# Editing a nanobody against a phage head morphogenesis domain

The nanobody covers a patch of its target, a phage head morphogenesis domain-containing protein, where an exposed strand edge lies beside a loop and a helix. The surface mixes nonpolar side chains with charged ones.

Target sequence: MAKKEIDSASIHANRMAKLNSASSSYGCRTLFMHLSALRPDTRTSHAARHGKLFTADQVREWYARDGNSEGCRCSLVEVLVDEQGVPLAPMLVERARQTFEKMKAKGLGDWTREL

Starting nanobody: QVQLQESGGGLVQAGGSLRLSCAASRSISSFYSMNWYRQPPGMQRELVATIFSSGRTNYADSVKGRFTISRDRARNTVYLQMNSLKPEDTGVYYCNAHNGWYGDSPDIHYWGQGTQVTVSS

A model of the two together, with the target as the first chain:
Amino acid sequence: MAKKEIDSASIHANRMAKLNSASSSYGCRTLFMHLSALRPDTRTSHAARHGKLFTADQVREWYARDGNSEGCRCSLVEVLVDEQGVPLAPMLVERARQTFEKMKAKGLGDWTREL
Amino acid sequence: QVQLQESGGGLVQAGGSLRLSCAASRSISSFYSMNWYRQPPGMQRELVATIFSSGRTNYADSVKGRFTISRDRARNTVYLQMNSLKPEDTGVYYCNAHNGWYGDSPDIHYWGQGTQVTVSS
Repeated sequence: MAKKEIDSASIHANRMAKLNSASSSYGCRTLFMHLSALRPDTRTSHAARHGKLFTADQVREWYARDGNSEGCRCSLVEVLVDEQGVPLAPMLVERARQTFEKMKAKGLGDWTREL
Repeated sequence: QVQLQESGGGLVQAGGSLRLSCAASRSISSFYSMNWYRQPPGMQRELVATIFSSGRTNYADSVKGRFTISRDRARNTVYLQMNSLKPEDTGVYYCNAHNGWYGDSPDIHYWGQGTQVTVSS
């Protein structure tokens, strides 16, 4: 039975395209919420970013170092924020943080103990 | 550094009302959210209500429709109006300020000392 291979280069290309096409309007800015898979094999440095907000430049810098783009299945969600950086729809972020705590409580990977 | 001072706790009969206040030493608009937590006797501290910097609010299911979080930005004060109080609402109520979920920076919460609320039957 053939196993479907993950194309991390395509995932990364899509990630970078999202950064370049981010929109802003009506006094709003865009930040990017990192979503990791939160699997037992998720790297601790990637899980640590789940539900946190970054600028496009912060995302570009992070994925340019330490092999962070290699094998990464993490995604970015555009979050509209006001001029002070506060989400217009904060429950989107709060739900991601609740998921992080729920998955951490399962204790099923190194990241759950290291974080 | 941030100082939070709660007031307005006390003894009240079931069905009554109390209003808690939390005075902050720094602009409450500078935080991602201001929150009220409570710790019932012998139990873990639990989140009761949140007001985000945007003004949006969120409540624990156990208090929806009875409690209202609000703020006065000019006075740097957050309030919790507690109506239709039940004995189950008894506990120490804590004011909390949260800096938010930005970058790789540490998650920072500031806590008040707490104010006792006792609801008699």

All structures and binding effects here are computed, not observed. Numbering runs sequentially along each chain, without an antibody scheme. Each variant edits the nanobody and is compared with the baseline, the best design so far.

## H98->F + S105->T

In the binder's CDR3, H98 has no lasting target contact and S105 only grazes target K52. The paired change is predicted to help binding and becomes the baseline. F98 and T105 remain just as peripheral, but binder D107 gains a salt bridge to target K52. The effect may be indirect, through loop shape, and neither edit can be credited alone.

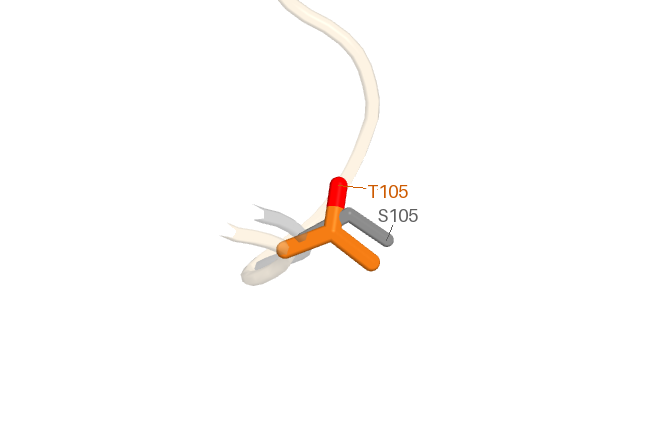
S105->T, with the old side chain gray and the new orange; target residues, blue in close-ups, are too distant to appear here. These views use one predicted model apiece and draw its polar contacts as dashes; the discussion ignores those that don't recur across predictions.

## D104->E

D104 in CDR3 forms a salt bridge with target R49 and rests against target F54. The predicted outcome is a gain of affinity, and the edit is kept. E104 pairs with target R65 instead, suggesting that a longer acid reaches the nearby arginines more easily.

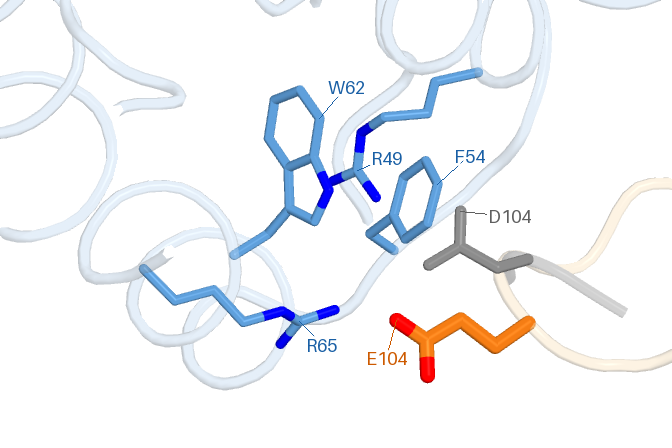
D104->E beside target R49, F54, W62 and R65.

## W101->A

W101 in CDR3 lies against target K52, V93 and R97, hydrogen-bonds to E94 and pairs its backbone with that of L53. With alanine in place, modelled engagement is far worse than the baseline's. No reliable pose emerges, probably because a methyl group cannot fill the indole's space.

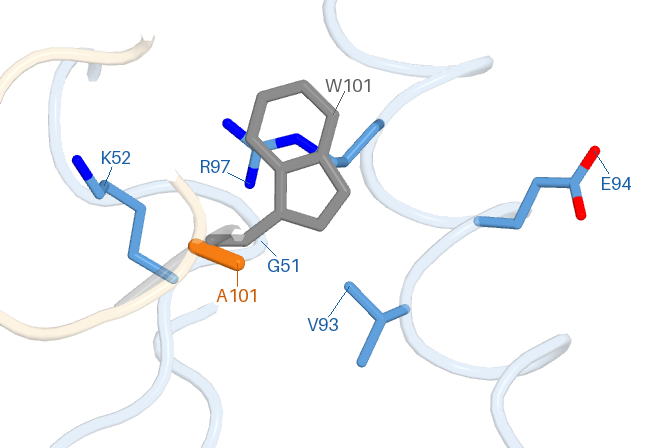
W101->A among target K52, V93, E94 and R97.

## W101->E

This edit puts an acid where W101 meets target K52, V93, E94 and R97. Binding is expected to be greatly reduced. The nanobody has no convincing placement: despite the positive neighbours, charge apparently cannot replace a broad ring, and target E94 may repel it.

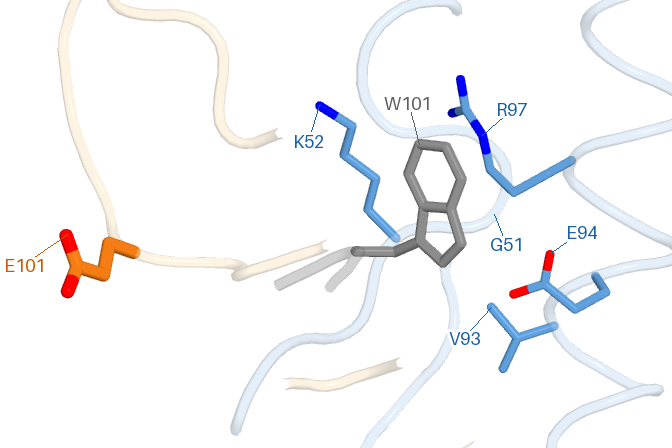
W101->E overlaid on the baseline pose, near target K52, E94 and R97.

## F52->I

F52 in CDR2 covers P90, M91 and E94 on the target helix. The change is predicted to hurt binding severely. The pose becomes uncertain, perhaps because branched isoleucine cannot lie against the helix as a flat ring does.

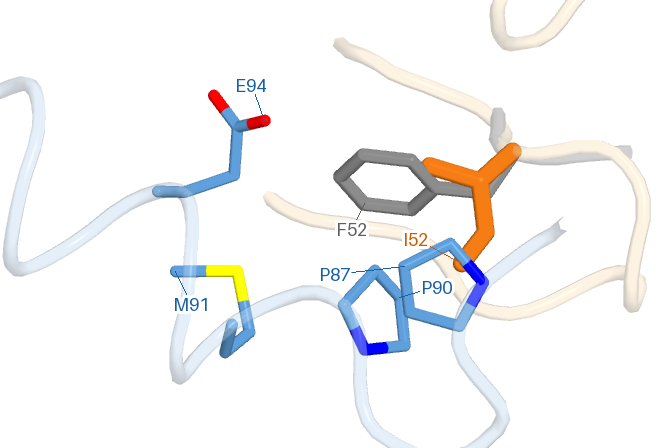
F52->I overlaid on the baseline pose, near target P90, M91 and E94.

## F52->A + D107->E

F52 touches the target helix, while D107 in CDR3 pairs with target K52. The predicted outcome is a large loss of affinity. No dependable complex is found. Removing the ring is a plausible cause, given the isoleucine result, but the longer acid may contribute.

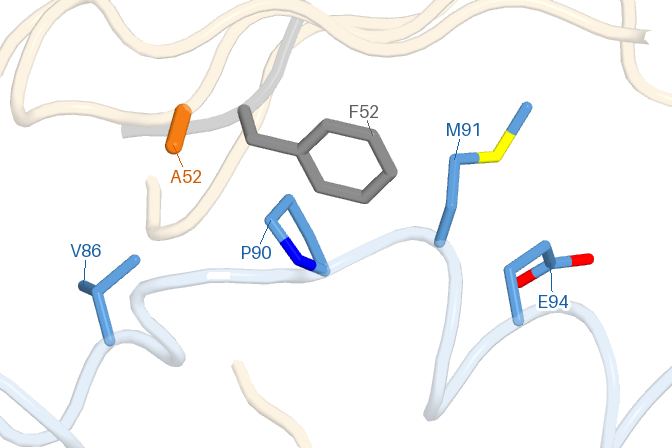
F52->A beside target V86, P90, M91 and E94.

## W101->L

Leucine offers aliphatic bulk where W101 meets target K52, V93 and R97. With it in place, predicted engagement is much poorer. The binding geometry is unresolved, suggesting that hydrophobicity alone is insufficient here.

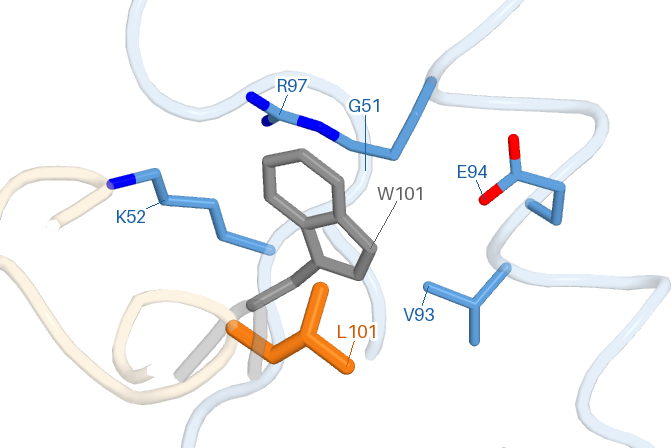
W101->L among target K52, V93, E94 and R97.

## D107->Y

Tyrosine replaces the acid that forms a salt bridge with target K52. Computed binding is sharply reduced. There is no trustworthy pose to inspect, so either the missing charge or the added bulk could be responsible.

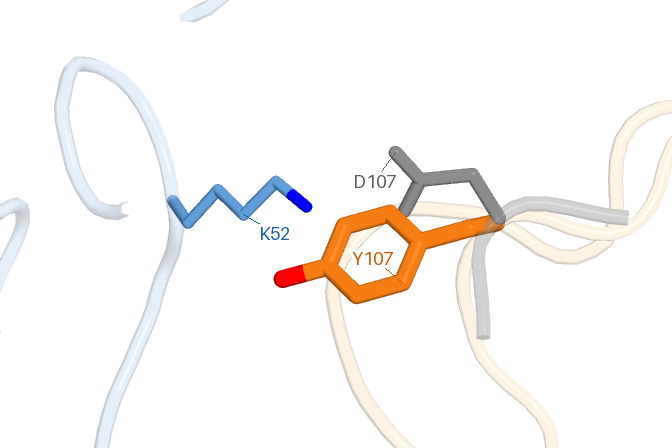
D107->Y overlaid on the baseline pose, near target K52.

## S53->Y

S53 in CDR2 sits against target V86. The change is predicted to hurt binding. Y53 reaches target V86 and P90 in a shifted pose. Binder Y32 trades target P87 and its E94 hydrogen bond for R97, and binder F52 leaves P90. Binder S54 and R56 gain target E94 and Q98, respectively. These mixed exchanges do not clearly explain the loss.

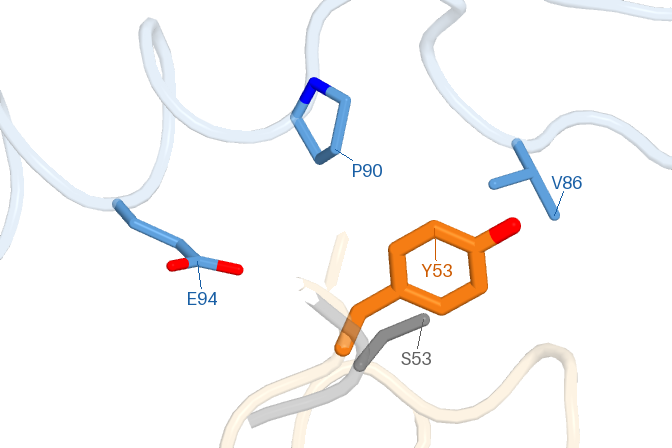
S53->Y near target V86, P90 and E94, with the old binder overlaid on the new pose.

## Y102->T

Y102 in CDR3 nestles against target L31, L53 and G85, hydrogen-bonding to the G85 backbone. The predicted outcome is a steep loss of affinity. The complex cannot be modelled reliably. Threonine retains a hydroxyl but is probably too short to reach that backbone or cover the leucines.

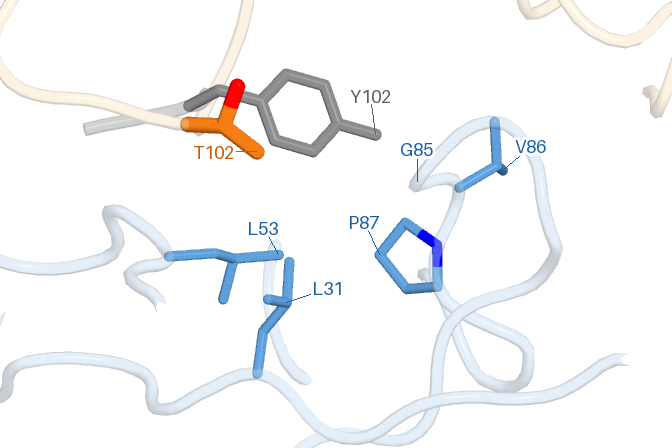
Y102->T beside target L31, L53 and G85.

## W101->L + G103->Y

W101 and G103 both make backbone hydrogen bonds with target L53, joining CDR3 to the strand edge. With both edits in place, modelled engagement is far weaker. No credible pose remains. The leucine edit is damaging by itself, so the effect of Y103 cannot be separated.

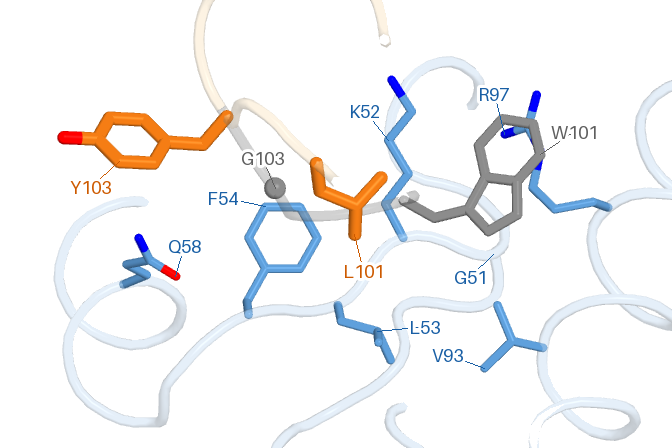
W101->L + G103->Y overlaid on the baseline pose, near target K52, L53, F54 and V93.

## Y32->H

Y32 in CDR1 contacts target P87 and hydrogen-bonds to target E94. With histidine, binding is expected to fall greatly. H32 only brushes target E94 and R97. Binder W101 gains target P87, but CDR2 loses contacts with target V86, P90 and M91. The smaller ring may leave the neighbouring loop poorly seated.

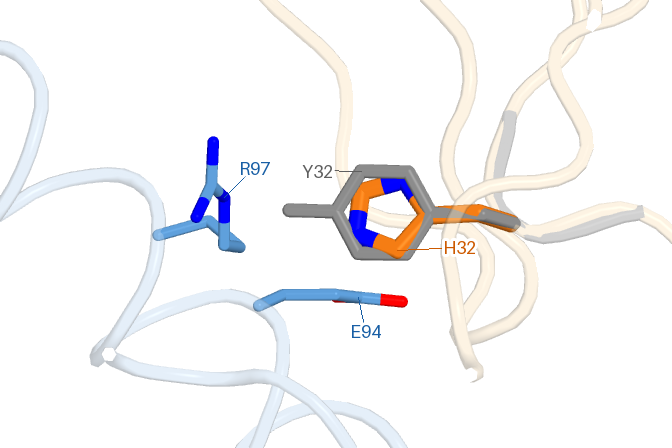
Y32->H near target E94 and R97, with the old binder overlaid on the new pose.

## W101->Y

A phenol replaces the indole that touches target K52, V93 and R97 and bonds to E94. The change is predicted to hurt binding. Y101 preserves the packing and the backbone pairing with target L53 but loses the E94 hydrogen bond. An aromatic ring seems to supply part of what tryptophan offers.

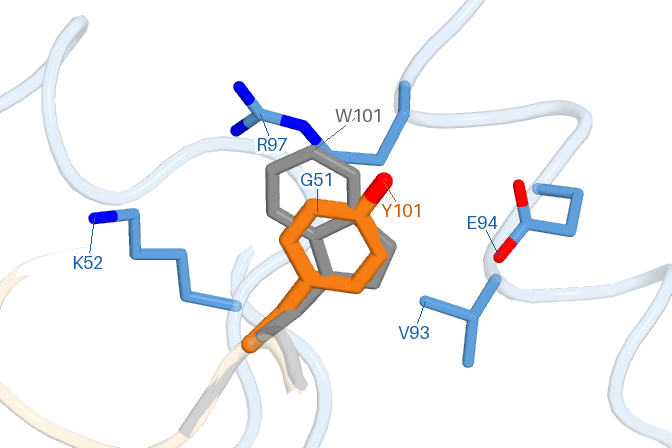
W101->Y among target K52, V93, E94 and R97.

## W101->F

Phenylalanine brings a wholly nonpolar ring to the same site beside target V93 and E94. The predicted outcome is a large loss of affinity. F101 keeps the contacts that tyrosine keeps and likewise lacks the E94 bond. In addition, binder Y32 loses its bond to E94, and binder F52 and N58 leave target M91. Both ring size and a polar group appear to matter.

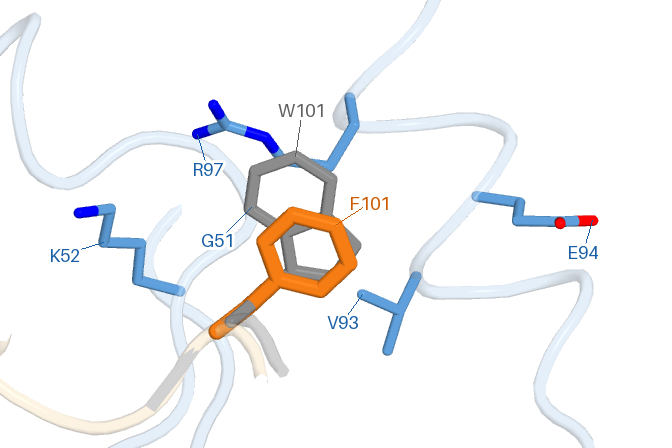
W101->F among target K52, V93, E94 and R97.

## G100->S

G100 in CDR3 makes no persistent target contact. With serine in place, the target is predicted to be engaged better, and this variant becomes the baseline. S100 hydrogen-bonds to target K52 and R97, and its backbone also bonds to R97. The pose shifts: binder Y32 gives up target P87 and its E94 hydrogen bond to lie against E94 and R97, while binder S53 takes over target P90 from F52. The gain probably comes from giving two basic side chains a small polar partner.

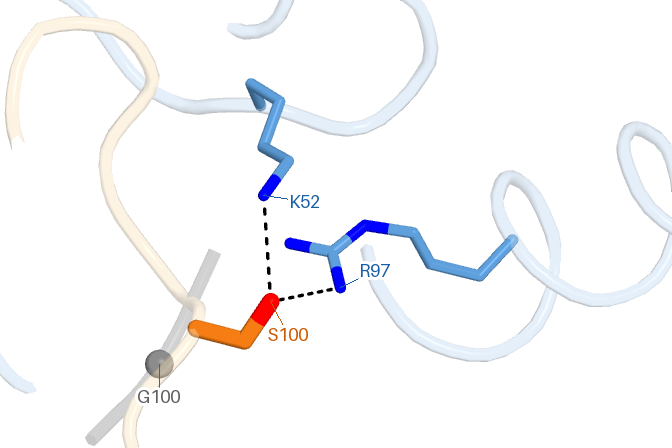
G100->S beside target K52 and R97.

## Y32->E

Y32 now rests against target E94 and R97. With glutamate there, computed binding is greatly reduced. No reliable placement is found. As with histidine, tyrosine's broad surface is lost, and repulsion from target E94 may add to the cost.

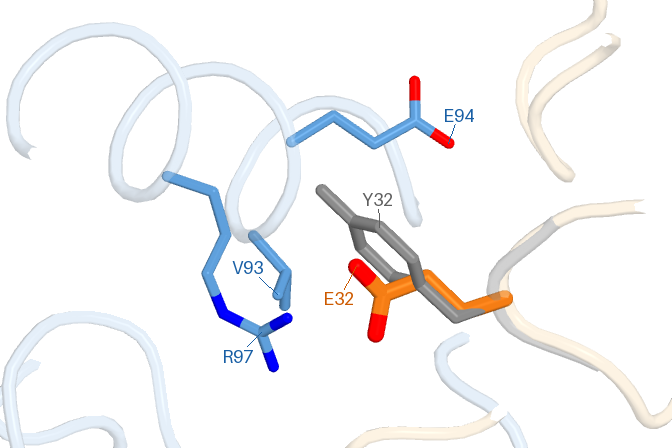
Y32->E overlaid on the baseline pose, near target V93, E94 and R97.

## S30->A + N99->R

S30 in CDR1 skims target V86, and N99 in CDR3 has no stable target contact. The pair is predicted to hurt binding badly. The pose is uncertain, and the contacts do not explain why. Arginine might disturb CDR3, but neither edit is tested alone.

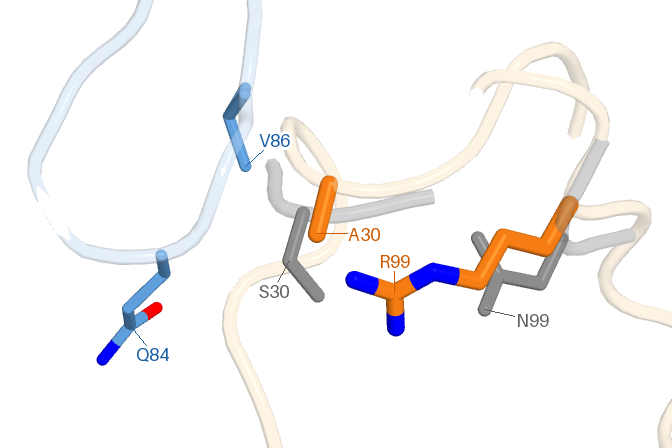
S30->A + N99->R, with target Q84 and V86.

## The resulting design

The best design carries H98->F + G100->S + D104->E + S105->T and is predicted to bind far better than the starting nanobody, with a confidently modelled interface.

Final sequence: QVQLQESGGGLVQAGGSLRLSCAASRSISSFYSMNWYRQPPGMQRELVATIFSSGRTNYADSVKGRFTISRDRARNTVYLQMNSLKPEDTGVYYCNAFNSWYGETPDIHYWGQGTQVTVSS

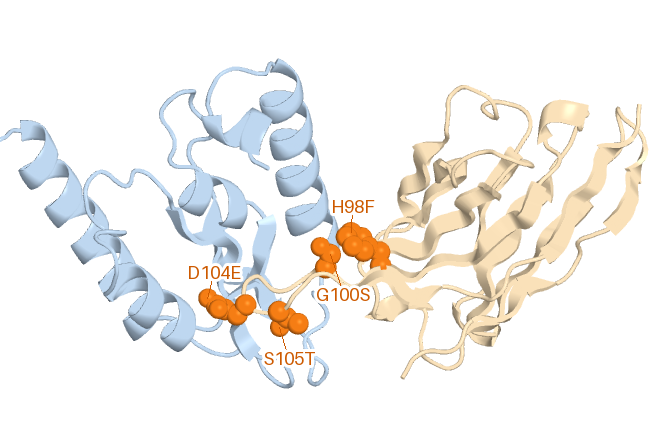
The final complex, with the target pale blue, the binder pale orange and the changed side chains as orange spheres.

## What this target wants from a binder

The predictions favor a CDR3 that pairs with the backbone of target L53 through binder positions 101 and 103. Tryptophan outperforms every replacement tried at 101, and in the final model it lies against target P87, P90 and V93. Tyrosine at 102 covers target L31 and L53 while bonding to G85.

Around this core, polar partners are favored: serine at 100 for target K52 and R97, aspartate at 107 for K52, and glutamate at 104, which in the final model pairs with target R49 and touches F54 and Q58. The target helix suits binder Y32 and F52, whose rings lie against its E94 while binder S53, S54 and R56 supply that acid with hydrogen bonds and a salt bridge.

The predictions argue against shrinking the aromatics at binder positions 32, 52, 101 and 102, placing acids at 32 or 101, and introducing bulky tyrosine at 53 or 107.